Side-chain preferences of a minibinder against RutB

The starting design was a 64-residue minibinder that laid four β-strands against a largely helical surface of the peroxyureidoacrylate/ureidoacrylate amidohydrolase RutB from Pseudomonadota. All structures and outcomes described here were computed, and none rests on a measured affinity.

Target sequence: MNNKNALLIIDMQQEDGFPLENLQGVIAHNLALLTAARRNAVPVFYTRHINQADGVGLPPGEPRSDDGGPSSYRAGTAQVEIIAALAPRPDEQVIDKHRYSGFHQTNLDARLKQLGVDTLIVSGMLTDVCVLSTVFDAFSLGYRVQLITDACTATTQAAHYSALLIMANWVYCIELFTCEQFLRSLSGEPFVCCAPRQPDLFAHQPDELPNTIARLQSSLQRQE

Starting binder sequence: EAYEFEVKGARYVVIWDKLNGRWIVFVVDPNRKPRVATIEEVKESVDDDNEDFLDELEEIAKLN

Folding the sequences together gives this model.
Amino acid sequence: MNNKNALLIIDMQQEDGFPLENLQGVIAHNLALLTAARRNAVPVFYTRHINQADGVGLPPGEPRSDDGGPSSYRAGTAQVEIIAALAPRPDEQVIDKHRYSGFHQTNLDARLKQLGVDTLIVSGMLTDVCVLSTVFDAFSLGYRVQLITDACTATTQAAHYSALLIMANWVYCIELFTCEQFLRSLSGEPFVCCAPRQPDLFAHQPDELPNTIARLQSSLQRQE
Amino acid sequence: EAYEFEVKGARYVVIWDKLNGRWIVFVVDPNRKPRVATIEEVKESVDDDNEDFLDELEEIAKLN
């Protein structure tokens, strides 16, 4: 059975209110994914997080600027636009969202189903927020997920790897790739990925977290 | 605004980094890891026979 995949680039926007780990390197990896997707006729979807400029509809407790509007992702500003290096083409779809998950109250699921997509190649930011939320919804909706780990980022490495461990433990059929290994798989070349075959594979105690992250990192480049 | 080039299968995307006040280049080459470079680093890394590309990079460098 042939898989039908789509690339989903989550919230790679010009918003600069959050410090982000290795943002320019992550942009370079997203650009490589985008370039490969276009050359291989893989459908491309983007999400944008957008908050109404007047702050109406913000979830409880989200920070506000002095004018009552949102402190981030404010509609009508350059900060909501997709990062220029990753600019969408007219035939690529941009999904505007008001919550973390790209599926929450959007037409993303309907659009993917219209194309017969059953597998999502996921990249973007933040790994522990919009990426995490979207991946769990994708799983709940029946999609297989291929997560491109070095095309995702968060405000800290700890947040990033914690989200990766959660998804590796509990999102069944997930495959975690580096960008390079994913591109090899797309080309039909030999590749390595982390494809957990049991739940909670990366279970750990608090003092084991650094070693557990190292185990995950090793599984992305298996040499055993 | 982004300036895009494809030279011998490698893709170059040149943008103004407002935060650091400089041009940066995202480089995607199917045979190498994607990378971030300066305009000068790109000019040093491409063969001299890419004169049109090198001229375009030099003109972009003058825009700010």

At the centre of the interface, binder Phe26 lay against target Gln24, Ile27, Ala28 and Ala85. Binder Val13, Val28 and Pro34 extended this patch along the target helix, while Ala2 and Ile15 met target Ala84 in a loop. Binder Asp17, Ile24 and Val36 gathered around target Gln24, and binder Glu6 paired with target Arg39. Each mutant was made from, and compared with, the best design up to that point, termed the parent.

Mutation of arginine 11 to valine, in the binder's second strand, was predicted to be highly beneficial. The arginine had formed a hydrogen bond with target Thr35 but had held its positive charge near target Arg38. Valine only grazed target Thr35 and Arg39, while binder Glu4 gained a salt bridge to target Arg89 and the backbone of binder Gly9 a hydrogen bond to Arg39. Relief of repulsion probably helped the binder settle against this basic surface. The mutant became the parent.

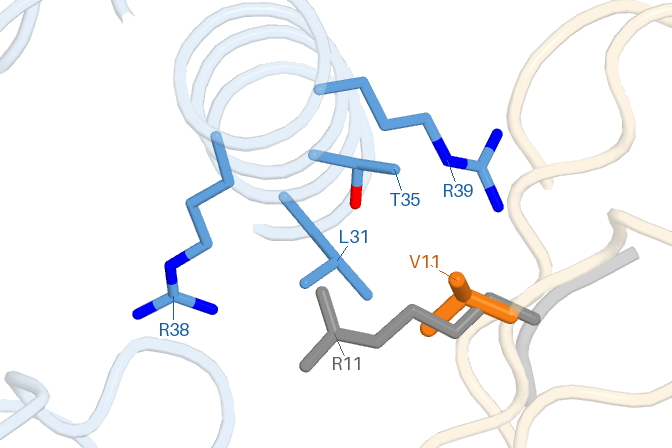
Arginine 11 to valine beside target Leu31, Thr35, Arg38 and Arg39, with the old side chain in gray, the new in orange and target residues in blue. Each close-up shows one of several predicted models, with close polar atoms joined by dashes; only those that persist from model to model count as bonds in the text.

Changing valine 11 to threonine was strongly disfavored by the calculation. Threonine made the same glancing contacts with target Thr35 and Arg39, but binder Glu4 lost its salt bridge and binder Ile15 its contact with target Ala85. Since threonine resembles valine in shape, the result suggested that the site preferred a nonpolar group as well as an uncharged one. Val11 was retained.

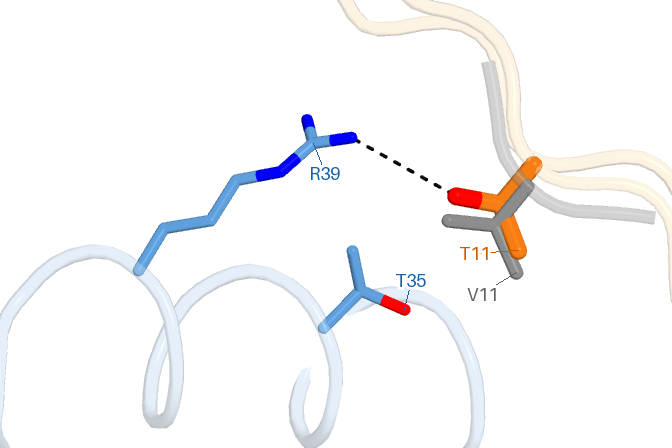
Valine 11 to threonine, with target Thr35 and Arg39.

In the third strand, phenylalanine 26 to glutamate was predicted to impair binding severely. The ring had covered target Gln24, Ile27, Ala28 and Ala85, and the mutant could not be placed reliably on the target. A carboxylate would presumably be costly to bury on this mostly nonpolar patch. The parent stood.

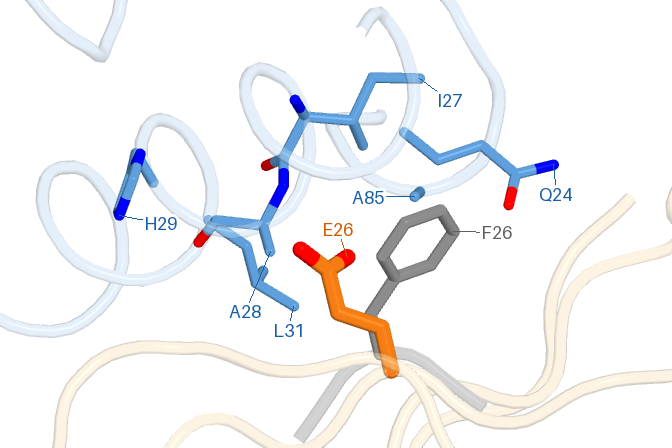
Phenylalanine 26 to glutamate, overlaid on the parent's pose near target Gln24, Ile27, Ala28 and Ala85.

Glutamate 6 to arginine, a charge reversal in the first strand, was expected to reduce affinity greatly. The salt bridge to target Arg39 gave way to a positive charge near target Arg38 and Arg89, and binder Glu4 no longer paired with Arg89. Repulsion from these arginines was the likely cause, and the mutation was dropped.

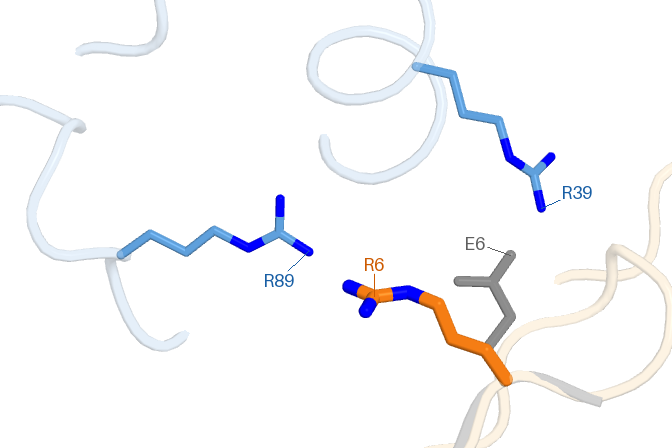
Glutamate 6 to arginine, with target Arg39 and Arg89.

A double mutant, aspartate 17 to leucine in the second strand and valine 36 to leucine in the fourth, was predicted to be very damaging. In the parent, Asp17 hydrogen-bonded to target Gln24 and Val36 rested against the same residue. The mutant yielded no dependable binding mode. Lost polarity or added bulk could have been responsible, but the two mutations could not be separated, and neither was kept.

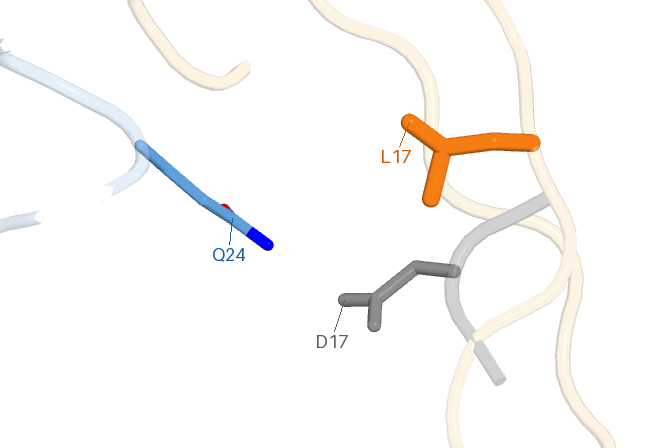
Aspartate 17 to leucine, overlaid on the parent's pose beside target Gln24.

The calculation heavily disfavored valine 13 to phenylalanine. This second-strand valine had fitted against target Leu31 and Ala85, where the helix meets a loop, whereas the mutant's position on the target was uncertain. The space was probably too tight for an aromatic ring, and valine remained.

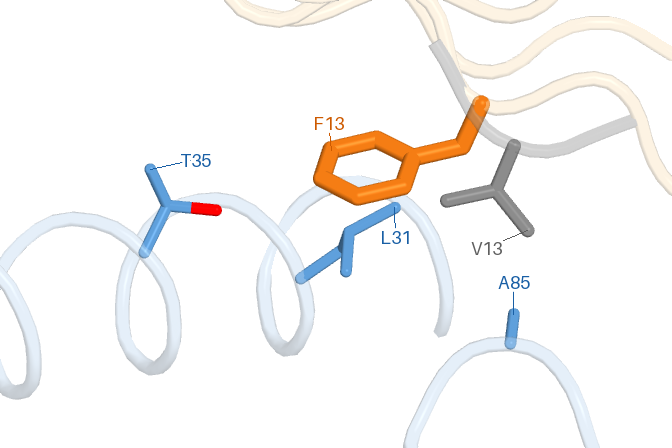
Valine 13 to phenylalanine, with target Leu31, Thr35 and Ala85.

Further along that strand, isoleucine 15 to valine was predicted to improve binding. Isoleucine had touched target Ala84 and Ala85, and valine, shorter by one carbon, kept only Ala85. The contacts did not explain the gain, although a smaller nonpolar side chain may have sat more easily against the target loop. This mutant became the new parent.

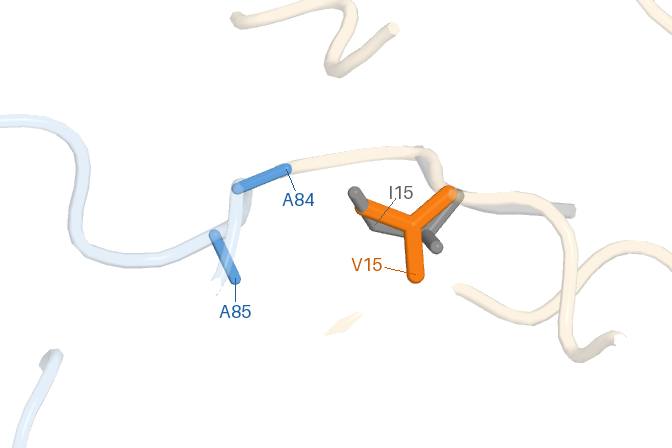
Isoleucine 15 to valine, with target Ala84 and Ala85.

Shortening glutamate 6 to aspartate was predicted to be neutral. Both acids formed the salt bridge to target Arg39. Taken with the arginine mutant, this suggested that charge mattered more than reach at this position. The parent kept Glu6.

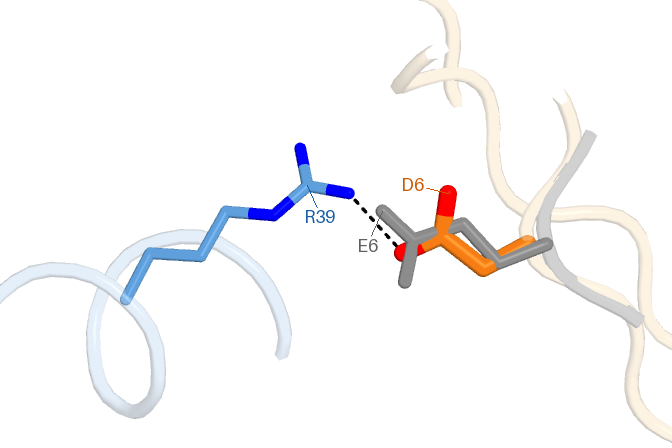
Glutamate 6 to aspartate, with target Arg39.

Isoleucine 24 to histidine, in the binder's third strand, was expected to reduce affinity. Histidine preserved the packing against target Gln24 and added a hydrogen bond to it. However, binder Asp17 lost its own hydrogen bond to that glutamine, and a salt bridge that the parent made between binder Lys33 and target Glu180 disappeared. The new bond may not have repaid the cost of partly burying a polar ring. The mutant was set aside.

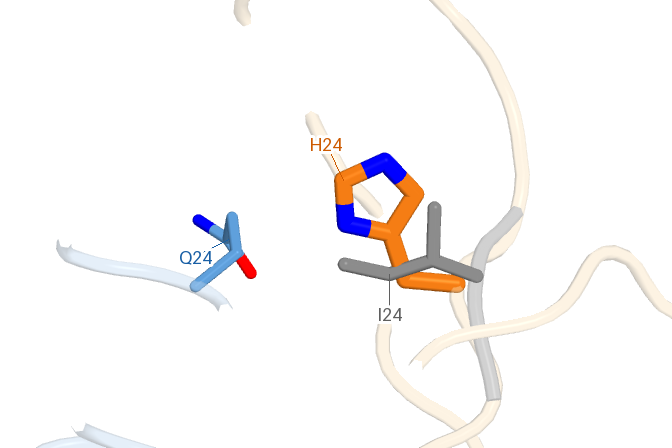
Binder isoleucine 24 to histidine, with target Gln24.

Mutating aspartate 17 to tyrosine was predicted to be strongly deleterious. Aspartate had hydrogen-bonded to target Gln24, but with tyrosine no trustworthy complex emerged. The large ring may have crowded a site better suited to a small polar group, and Asp17 stayed.

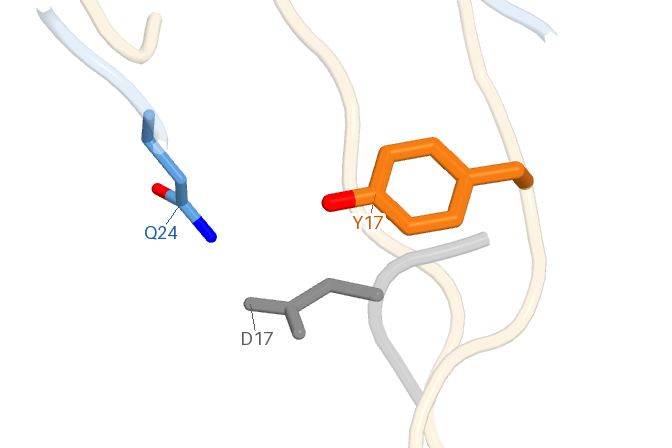
Aspartate 17 to tyrosine, overlaid on the parent's pose beside target Gln24.

Valine 28 to glycine, in the third strand, was predicted to impair binding greatly. Valine had been seated on target Leu31, Ala32 and Thr35, whereas glycine merely brushed these residues and Ala28. Binder Pro30 came into contact with Thr35, but binder Val15 parted from target Ala85 and the salt bridge from binder Lys33 was lost. Removing the side chain probably left a gap and loosened the strand. The parent was unchanged.

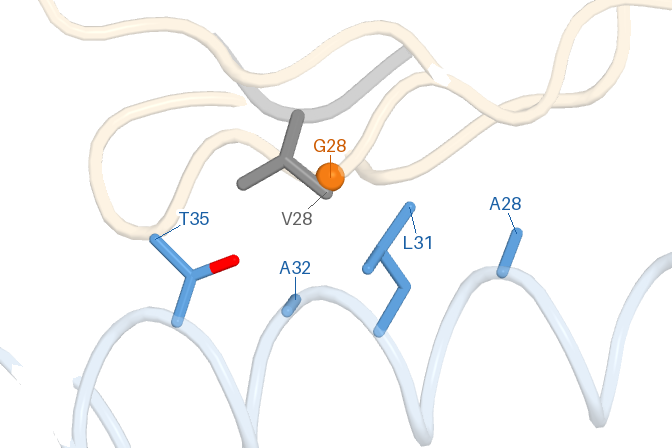
Valine 28 to glycine, with target Ala28, Leu31, Ala32 and Thr35.

Combining valine 13 to tyrosine with aspartate 17 to leucine was expected to reduce affinity sharply. The original residues had supplied packing against target Leu31 and Ala85 and a hydrogen bond to target Gln24, respectively, and the mutant had no well-defined placement. This agreed with the earlier results at both positions, without showing which mutation mattered more. Neither was carried forward.

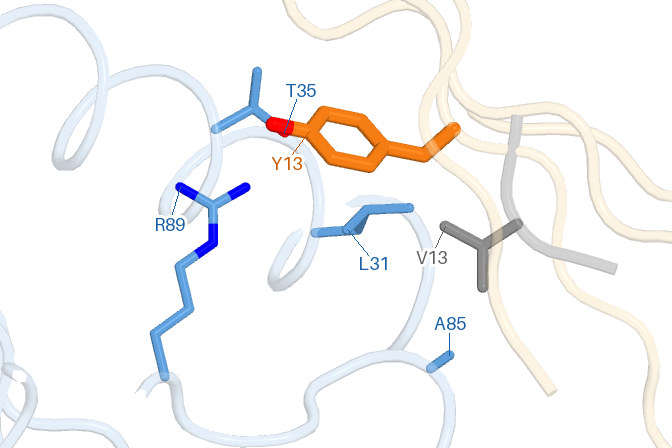
Valine 13 to tyrosine, overlaid on the parent's pose near target Leu31, Thr35, Ala85 and Arg89.

Valine 28 to tyrosine together with valine 36 to glutamine was strongly disfavored by the calculation. Val28 had covered target Leu31, Ala32 and Thr35, and Val36 had met target Gln24, but no reliable contacts could be assigned to their replacements. Both were larger and more polar, so either might have disturbed the fit along the helix. Both valines were retained.

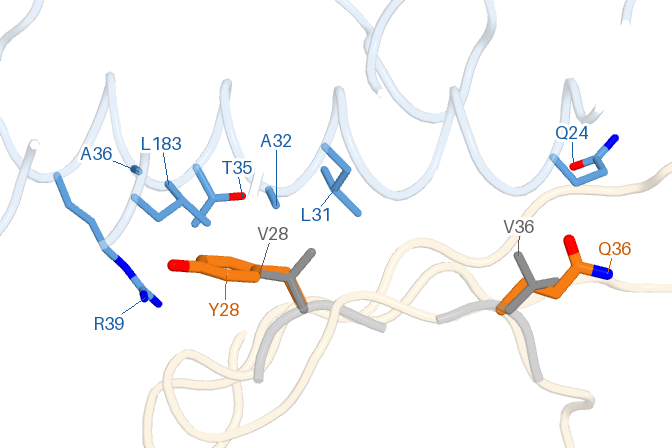
Valine 28 to tyrosine and valine 36 to glutamine, with target residues including Gln24, Leu31, Ala32 and Thr35.

Leucine 19 to lysine in a loop, paired with arginine 32 to glycine in the fourth strand, was predicted to be advantageous. Neither original residue had touched the target consistently, nor did the lysine, and the glycine only skimmed target Ala32 and Leu183. Binder Asp17 lost its hydrogen bond to target Gln24 and binder Lys33 its salt bridge to target Glu180, which suggested that both interactions were dispensable. The contacts did not account for the gain, and neither mutation could be credited alone. Both passed into the new parent.

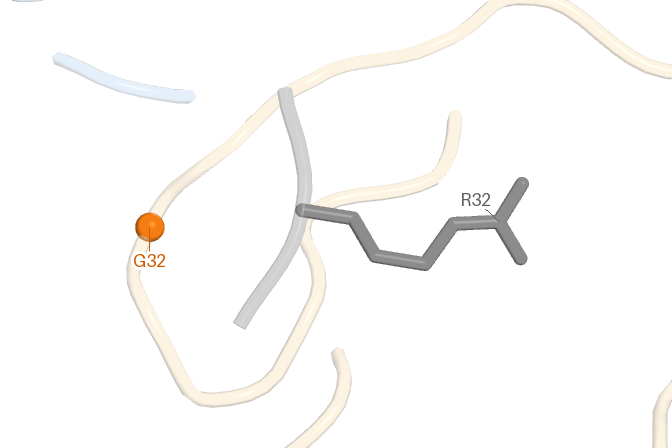
Arginine 32 to glycine, with the old binder overlaid on the new pose and no target residue near enough to be drawn.

Mutation of valine 28 to isoleucine along with proline 34 to alanine was predicted to be deleterious. Isoleucine held on to target Leu31 and Ala32 but lost Thr35. In the fourth strand, proline had spanned target Ala28, His29 and Ala32, whereas alanine reached only Ala28. Binder Glu4 also lost its pairing with target Arg89. Poorer coverage of the helix, from either mutation or both, was a plausible cause, and the pair was discarded.

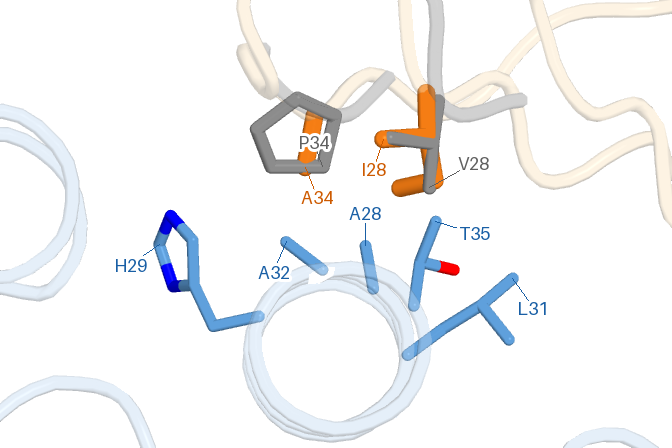
Valine 28 to isoleucine and proline 34 to alanine, with target Ala28, His29, Leu31, Ala32 and Thr35.

The calculation disfavored valine 28 to threonine. The new side chain still lay against target Ala32 and Thr35 but no longer against Leu31. With the shape nearly conserved, a hydroxyl appeared to be a poorer partner than a methyl group for the target leucine. The parent kept its valine.

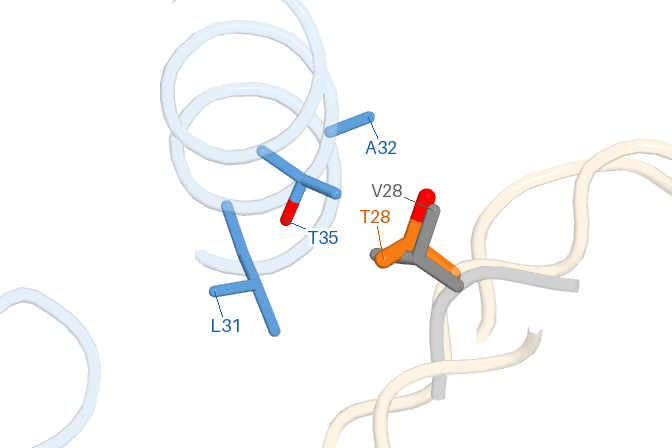
Valine 28 to threonine, with target Leu31, Ala32 and Thr35.

Valine 28 to methionine was predicted to be highly damaging. Methionine contacted target Leu31 and Ala32 but gave up Thr35. A new contact between binder Phe26 and Leu31, and the return of the salt bridge from binder Lys33, did not compensate. A long, flexible side chain seemed to fit less well than compact valine, and the mutation was not adopted.

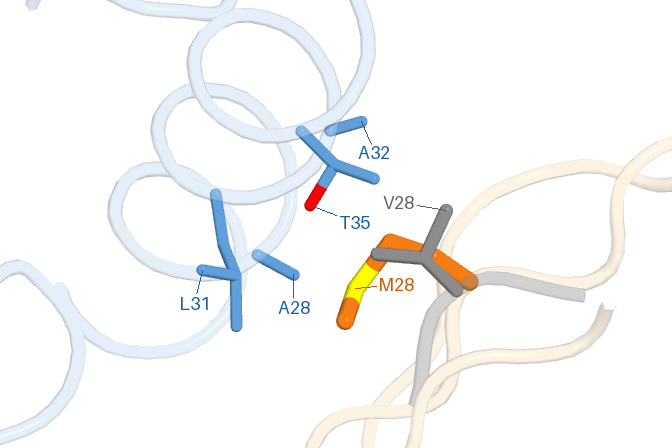
Valine 28 to methionine, with target Ala28, Leu31, Ala32 and Thr35.

The best design of the series thus carried arginine 11 to valine, isoleucine 15 to valine, leucine 19 to lysine and arginine 32 to glycine. It was strongly favored over the starting design by the calculation, and its interface was modelled with confidence.

Final binder sequence: EAYEFEVKGAVYVVVWDKKNGRWIVFVVDPNGKPRVATIEEVKESVDDDNEDFLDELEEIAKLN

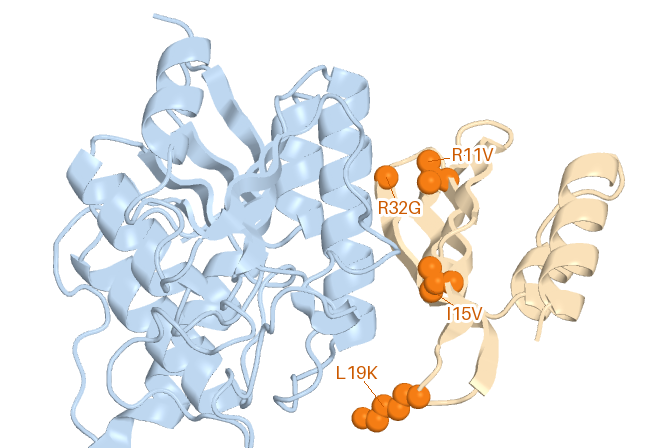
The final complex, with the target in pale blue, the binder in pale orange and the side chains that differ from the start as orange spheres.

Overall, the predictions favored a close-fitting nonpolar sheet against the target helix from Gln24 to Thr35 and the loop at Ala84 and Ala85. On the binder, aromatic Phe26 and compact valines at 13, 15 and 28 carried this surface, flanked by Pro34 and Val36. At position 28, valine was preferred to smaller, longer and more polar alternatives. Toward the target's arginines, the predictions favored a small nonpolar residue at binder position 11 and an acid of either length at position 6 to pair with target Arg39, with binder Glu4 meeting target Arg89 in the best design. They disfavored positive charge at binder positions 6 and 11, aromatic bulk at 13 and 17, and the polar replacements tried at 11, 24, 26 and 28.